# A helical minibinder against the molybdopterin synthase sulfur carrier subunit

The starting design was a 93-residue minibinder that laid its second and third helices against the strands and neighbouring loops of its target, the molybdopterin synthase sulfur carrier subunit from Pseudomonadota. All structures and effects on binding came from a predictive model, and none was measured.

Target sequence: MIKVLFFGPVADRVQTREMDIDYTDGMTLHDVTHKVGMLHPGALSVVSFIAVNQQQVHDKQTPLRDGDEIAFMAKFSGG

Starting design: SREEKLERMVSDLQEALAQGKSQQVLNALIIVLATRLHRNGMRKKLDEFMRRAIAADGDSEKIASELRKALGVGPTASLDEIIQGLKDFIRAN

Structure prediction before any mutation:
């Protein structure tokens, strides 16, 4: 399982603080982002920080492992 | 192990700080604290912290101030002391 966390405005748009995604071998951060975007259209448009296991990552091709935790956070500057 | 992961995280933050990457360190502190507050079921503290961090509008000193309050460190704590406060918070919770 991949655990996905949503914080602040992202959590407000998704209307939950967390969800689980089944892990499949070869899964990347892009695959998780895509699945969340399909389930919650438009919710990730405010995302500016993505973390894997509490470390910020910028490359959506980042490979994932079973048990990884993904956090979606909005930009800390106001809109 | 959990303790080994915590020590590695602290070491990475201290190294980034020594390289002058203060904004990267602040972002990491927010991510780690928010994640730990969530895991511990501390929803009110999490929501208050996130609201104040967003309201800081990227101001590094305001973000540091909110981290100091959330971690219970002194109002003039350095980033090094804030990192230690986070380590202590994780160990206690």

On binder helix 2, Ile31 rested against target Ala51, Gln54 and Met73, Ala34 and His38 met target Phe7, and Arg39 formed a salt bridge with target Glu69. On helix 3, Leu46 and Met50 also touched target Phe7, while Arg43 and Asp47 lay beside target Arg17. Each step mutated the baseline, meaning the best binder design up to that point.

## Around target Arg17 and Phe76

Step 1 introduced D47Y/A53F, and predicted binding moved sharply downward from the baseline, which stayed in place. Binder Asp47 had formed a salt bridge with target Arg17, while Ala53, on the same helix, only grazed target Phe76. The variant could not be placed reliably on the target. Either the lost charge pair or the bulk of two new rings could have been responsible.

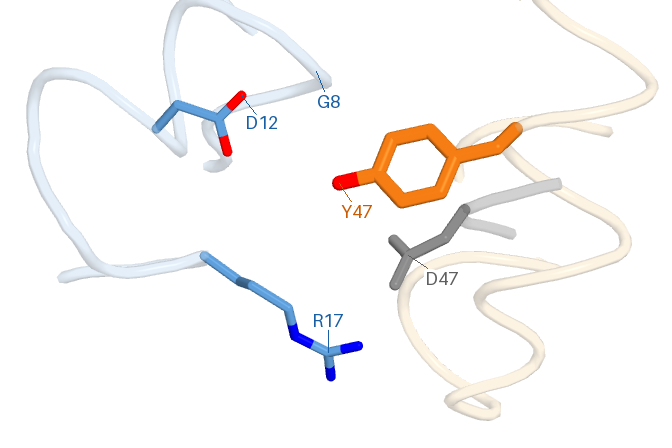
D47Y near target Gly8, Asp12 and Arg17, with the old side chain in gray, the new one in orange and target residues in blue. Throughout, dashed lines are the polar contacts of just the one model drawn; the text counts only contacts that most of the models share.

Step 2, I30Y/D47S, was modelled as probably a worse binder and was set aside. Binder Ile30 had leaned on target Phe76, but the variant sat differently: its Tyr30 met target Phe7, Ala51, Gln54, Ala71 and Met73 and hydrogen-bonded to target Glu69. Binder Ser47 lost the salt bridge and just brushed target Gln54. The tyrosine's many contacts belonged to a rearranged complex and apparently did not repay what was given up.

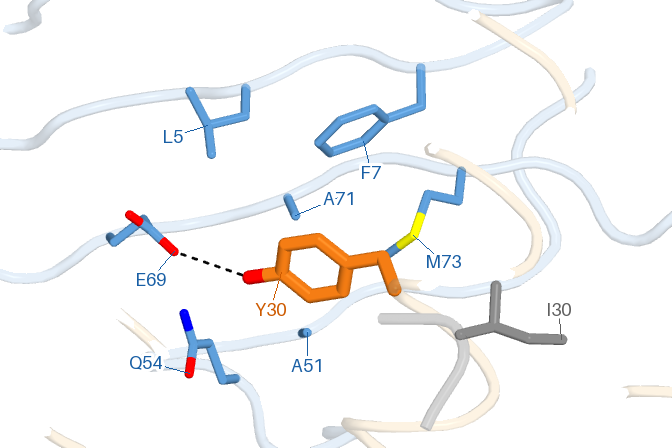
I30Y with target Leu5, Phe7, Ala51, Gln54, Glu69, Ala71 and Met73.

The I30V/R43F variant of step 3 was predicted to bind better and became the baseline. Binder Val30 kept the contact with target Phe76 using a smaller side chain. Binder Arg43 had held a positive charge close to target Arg17, whereas Phe43 lay against that residue with a neutral ring. Relief of charge repulsion was a plausible reason for the gain, although neither mutation was tested alone.

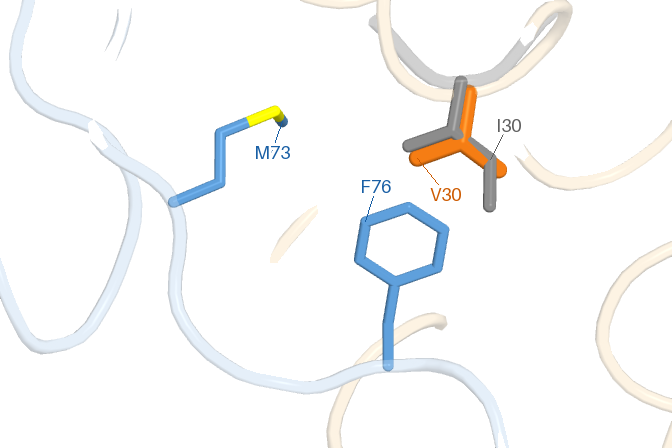
I30V beside target Met73 and Phe76.

## Helix 2 and target Gln54

Under V32I/R91K, step 4, the computed interaction was essentially unaffected, and the baseline was retained. Binder residue 32 skimmed target Gln54 as either valine or isoleucine, and binder residue 91, on helix 5, had no lasting contact in either form. A hydrogen bond appeared between binder Arg36 and target Gln54, with no evident benefit.

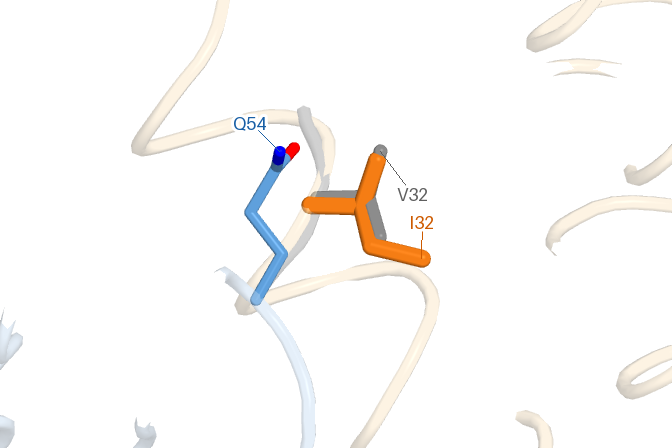
V32I beside target Gln54.

In the I31T/M50V variant of step 5, the modelled interaction was greatly weakened, and both mutations were discarded. Binder Thr31 still touched target Gln54 but lost isoleucine's contacts with target Ala51 and Met73. Binder Val50 kept target Phe7 but also fell short of target Met73. Both replacements probably left hydrophobic surface poorly covered, and new contacts elsewhere, including a hydrogen bond from binder Asn27 to target Gln56, did not compensate.

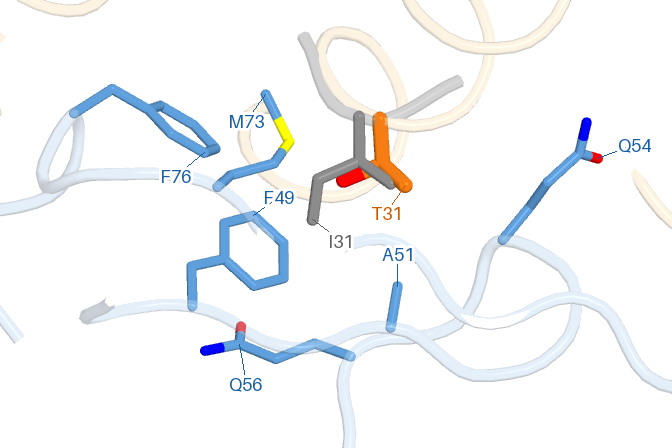
I31T among target Phe49, Ala51, Gln54, Gln56, Met73 and Phe76.

With Q14R/R36Q in step 6, binding moved upward according to the model, and the pair joined the baseline. Binder Arg36 had only marginal contact with target Gln54, whereas Gln36 hydrogen-bonded to it, and binder Val32 settled against it too. Glutamine's amide can both donate and accept hydrogen bonds, which suits another glutamine. Binder residue 14, on helix 1, made no stable contact before or after, so R36Q was the likelier contributor, though it was not isolated.

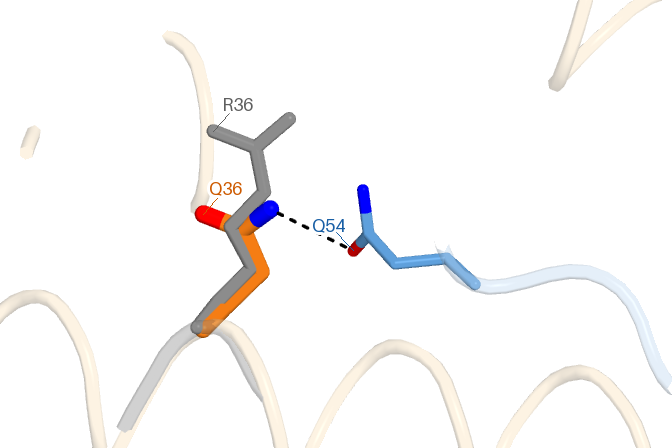
R36Q beside target Gln54.

## The salt bridges and the loop after helix 3

Step 7, D47Y/G58F, was predicted to give a far worse binder and was rejected. Binder Gly58 had sat in a loop at the fringe of target Phe76 and Ser77, and the variant had no dependable bound arrangement. As in step 1, tyrosine removed the charge that paired with target Arg17, but replacing a flexible glycine with phenylalanine may also have strained the loop.

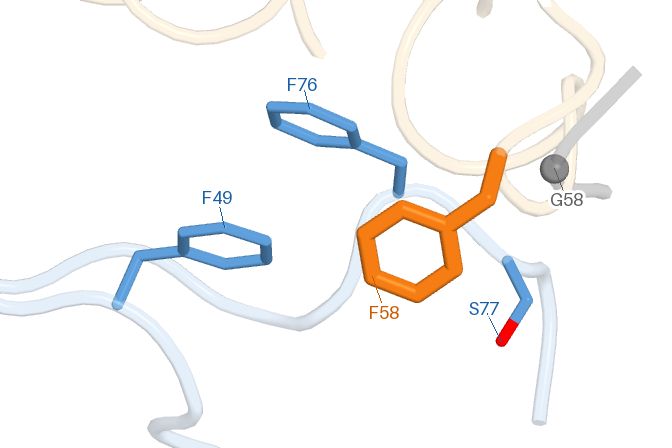
G58F with target Phe49, Phe76 and Ser77.

The R39V/F43L variant of step 8 was dropped, with much poorer predicted binding. Binder Arg39 had paired with target Glu69, and binder Phe43 had covered target Arg17. The model could not settle on a placement for the variant. Leucine kept position 43 hydrophobic, while valine offered the glutamate neither charge nor a hydrogen bond, making R39V the stronger suspect.

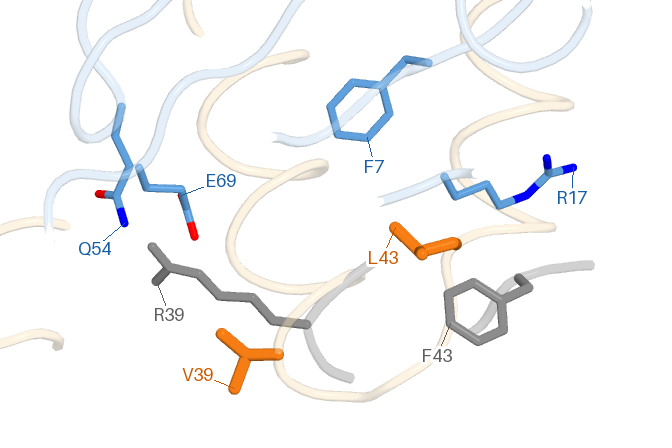
R39V/F43L with target Phe7, Arg17, Gln54 and Glu69.

Under H38W/R39H in step 9, the predicted interaction was about as favourable as before, so the baseline stood. Binder Trp38 touched target Leu5, Phe7, Arg17 and Glu18 as histidine had, but traded a hydrogen bond to target Glu18 for one to the backbone of target Arg17. Binder His39 replaced the salt bridge to target Glu69 with a hydrogen bond, suggesting that another polar partner could serve there. Elsewhere, binder Gln23 gained a hydrogen bond to target Ser77, while binder Val32 and Met50 lost some packing.

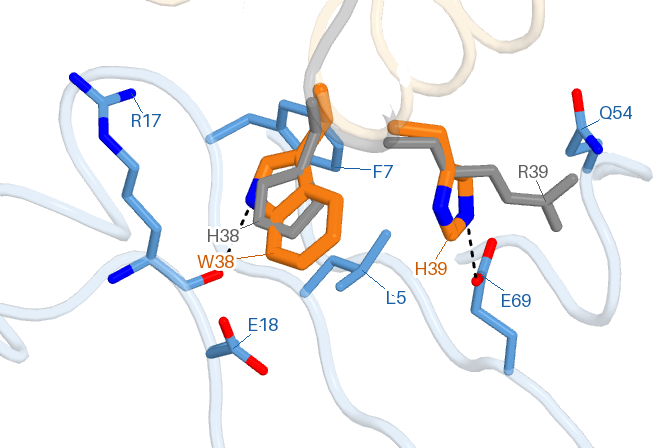
H38W/R39H with target Leu5, Phe7, Arg17, Glu18, Gln54 and Glu69.

In step 10's F43Y/D57K variant, the computed interaction was preserved, and neither mutation was carried forward. Binder Tyr43 lay against target Arg17 as phenylalanine had, with no apparent use for its hydroxyl. Binder loop residue 57 had no persistent target contact in this baseline or the variant, which may explain why reversing its charge mattered little.

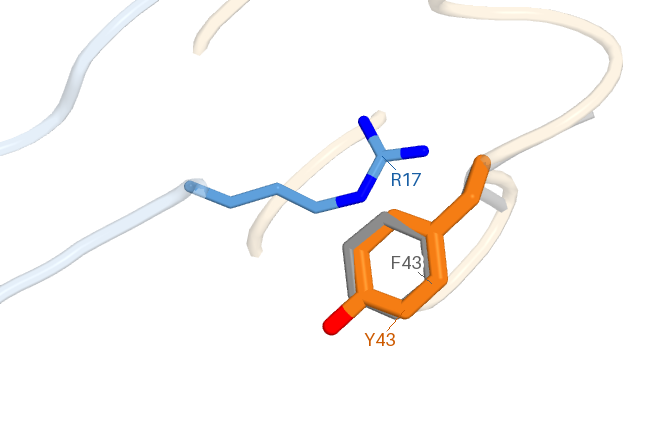
F43Y beside target Arg17.

## The strand surface around target Phe7

After T35I/I63L in step 11, modelled binding rose, and this variant became the baseline. Binder Thr35 had touched only target Gln54, while Ile35 also reached target Leu5, Phe7, Ala71 and Met73. Binder Leu63, on helix 4, remained peripheral, near target Phe76 and Ser77. Binder Ile31 shifted from target Gln54 to Phe76, and binder Met50 lost target Met73. A larger hydrophobic side chain on the nonpolar strand surface was the most likely source of the gain, though a contribution from I63L could not be excluded.

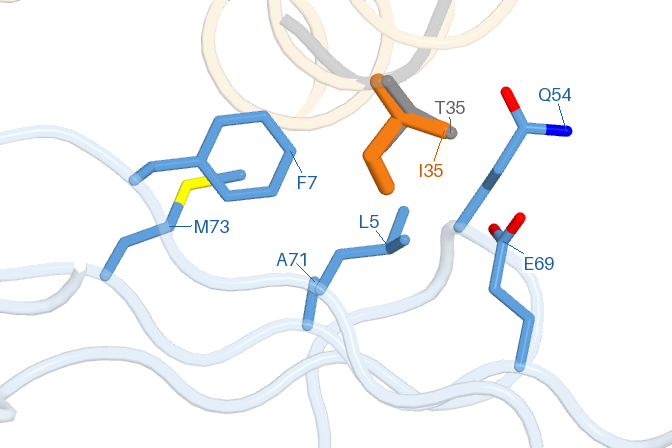
T35I among target Leu5, Phe7, Gln54, Glu69, Ala71 and Met73.

Step 12, A34V/D47L, came out of the model as probably a much worse binder and was not kept. Binder Val34 added target Met73 to alanine's contact with target Phe7, but its neighbour Ile35 lost target Leu5. Binder Leu47 gave up the salt bridge to target Arg17 and found no steady partner. The lost charge pair fitted the earlier results at position 47, although crowding at position 34 may have added to the cost.

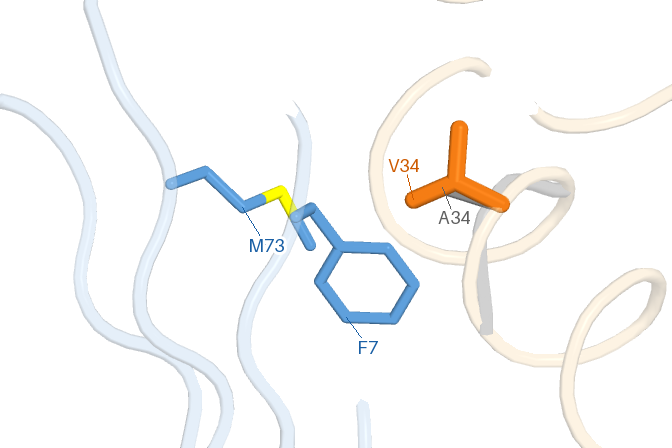
A34V with target Phe7 and Met73.

## Beside the target's C-terminal loop

The N27D/F43Y variant of step 13 brought no clear gain or loss in predicted binding, leaving the baseline as it was. Binder Asp27, on helix 2, kept asparagine's contact with target Phe76 and its hydrogen bond to target Ser77, and also touched target Phe49. Binder Tyr43 again rested on target Arg17. Both replacements closely resembled the old side chains in shape, consistent with the neutral result.

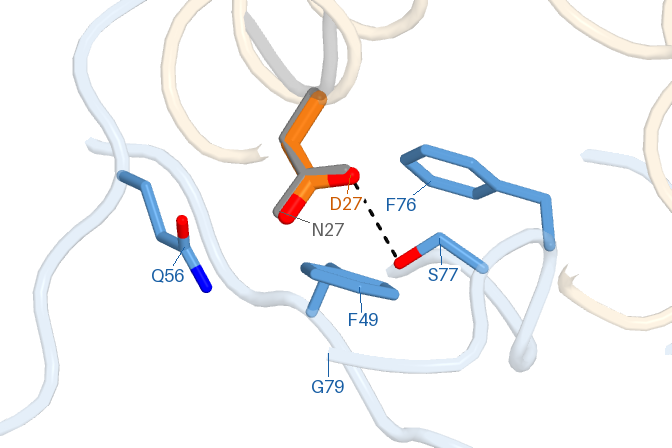
N27D with target Phe49, Gln56, Phe76, Ser77 and Gly79.

Under I31R/R39K, step 14, the interaction was predicted to be strongly disfavoured, and the pair was discarded. Binder Ile31 had nestled among target Gln56, Met73 and Phe76, and binder Arg39 had paired with target Glu69. No trustworthy complex emerged for the variant. A long, charged arginine probably fitted badly in the largely nonpolar site, while lysine kept the charge at position 39 but may have lacked the reach or geometry.

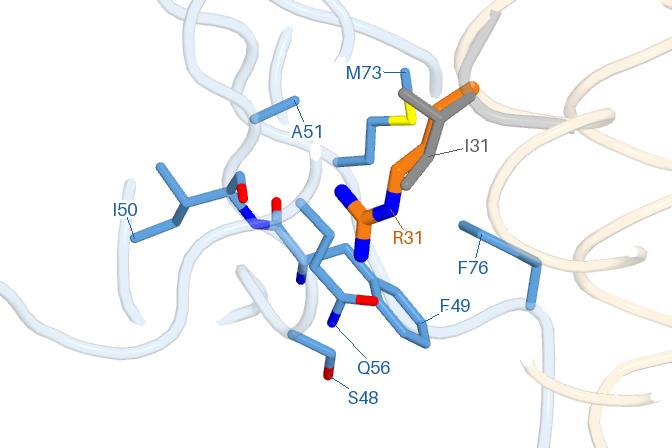
I31R laid onto the baseline's pose, with target Ser48, Phe49, Ile50, Ala51, Gln56, Met73 and Phe76.

In the Q36I/A53R variant of step 15, the modelled interaction was severely weakened, so the baseline held. Binder Ile36 could not keep glutamine's hydrogen bond to target Gln54, and binder Val32 lost that residue too. Binder Arg53 reached further than alanine, lying against target Phe76 and hydrogen-bonding to the backbone of target Ala74. Nearby, binder Asn27 lost its hydrogen bond to target Ser77, while binder Asp57 gained one to the backbone of target Gly78. The cost may have come from loosening around target Gln54, rearrangement along the loop, or both.

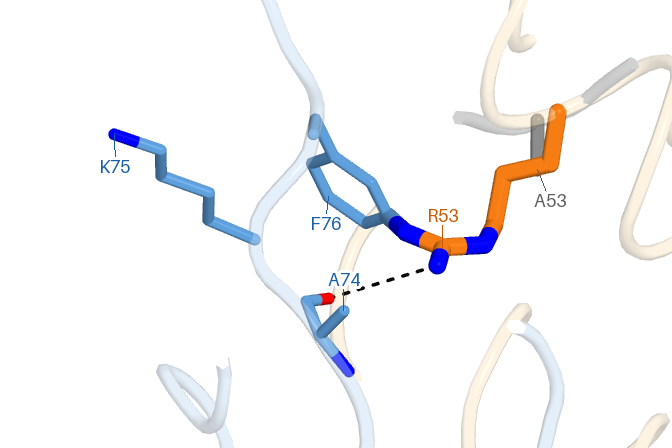
A53R with target Ala74, Lys75 and Phe76.

## Helix 3 against target Phe7 and Arg17

With F43Y/L46Y in step 16, predicted binding fell steeply, and the variant was rejected. Binder Phe43 and Leu46 had rested on target Arg17 and Phe7 respectively, and the variant's position on the target was uncertain. Because F43Y had been tolerated in steps 10 and 13, the likelier problem was Tyr46, perhaps too large or too polar for the space.

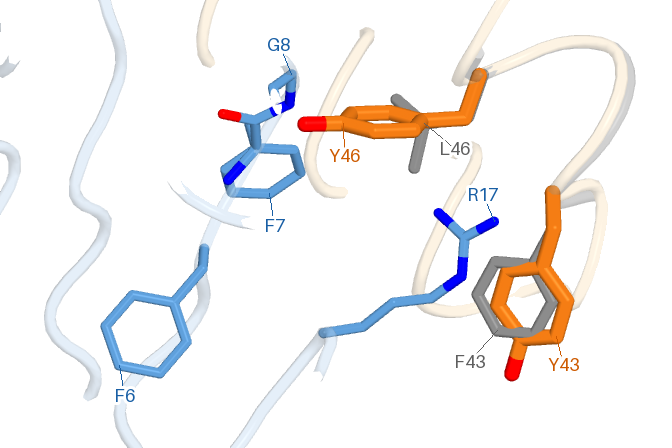
F43Y/L46Y laid onto the baseline's pose, with target Phe6, Phe7, Gly8 and Arg17.

Step 17, F43I/L46V, was modelled as probably a neutral change and was not adopted. Binder Ile43 still met target Arg17, and binder Val46 still met target Phe7. Binder Ile31, Met50 and Leu63 gained contacts with target Gln54, Phe7 and Phe76 respectively, possibly offsetting the smaller side chains. Position 43 therefore did not appear to need an aromatic ring.

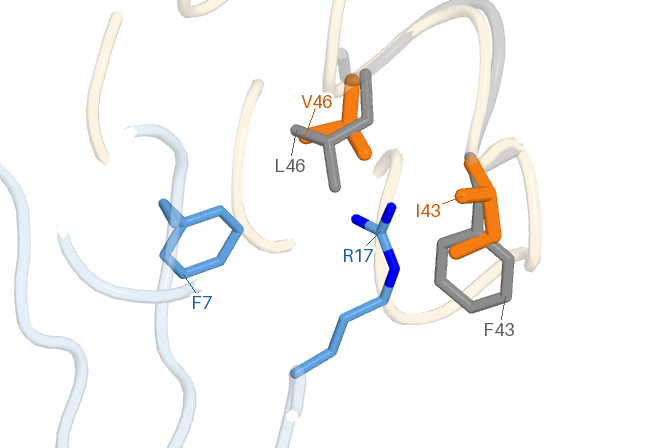
F43I/L46V with target Phe7 and Arg17.

## The whole interface

The best design overall was the baseline set in step 11, carrying Q14R/I30V/T35I/R36Q/R43F/I63L. Its predicted binding ranked far above that of the starting design, and its interface was modelled with confidence.

Final design: SREEKLERMVSDLREALAQGKSQQVLNALVIVLAIQLHRNGMFKKLDEFMRRAIAADGDSEKLASELRKALGVGPTASLDEIIQGLKDFIRAN

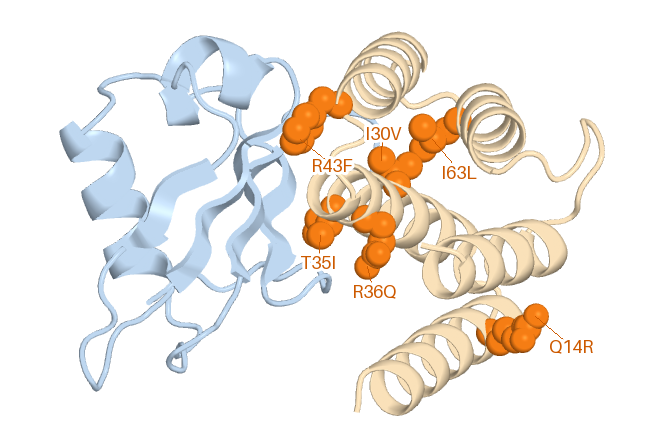
The final complex, with the target in pale blue, the binder in pale orange and the side chains that differ from the start as orange spheres.

Since mutations came in pairs, the preferences of single positions remained inferences. The predictions favoured a hydrophobic centre, with binder Ile31 and Ile35 together covering target Leu5, Phe7, Ala71, Met73 and Phe76. Around it, the best design had Val30 against target Phe76, and a small Ala34 and an aliphatic Leu46 against target Phe7. Valine was tolerated at binder position 46, as was tryptophan in place of binder His38.

At the rim, the predictions favoured matched polar partners: binder Asp47 for target Arg17, binder Arg39 or His39 for target Glu69, binder Gln36 for target Gln54, and binder Asn27 or Asp27 for target Ser77. Binder position 43 did best uncharged, with phenylalanine, tyrosine and isoleucine all accommodated. The binder changes to avoid, by these predictions, were replacing Asp47, placing a positive charge beside target Arg17, putting polar or charged residues at 31, putting purely hydrophobic ones at 36 or 39, and introducing a bulky ring at 46.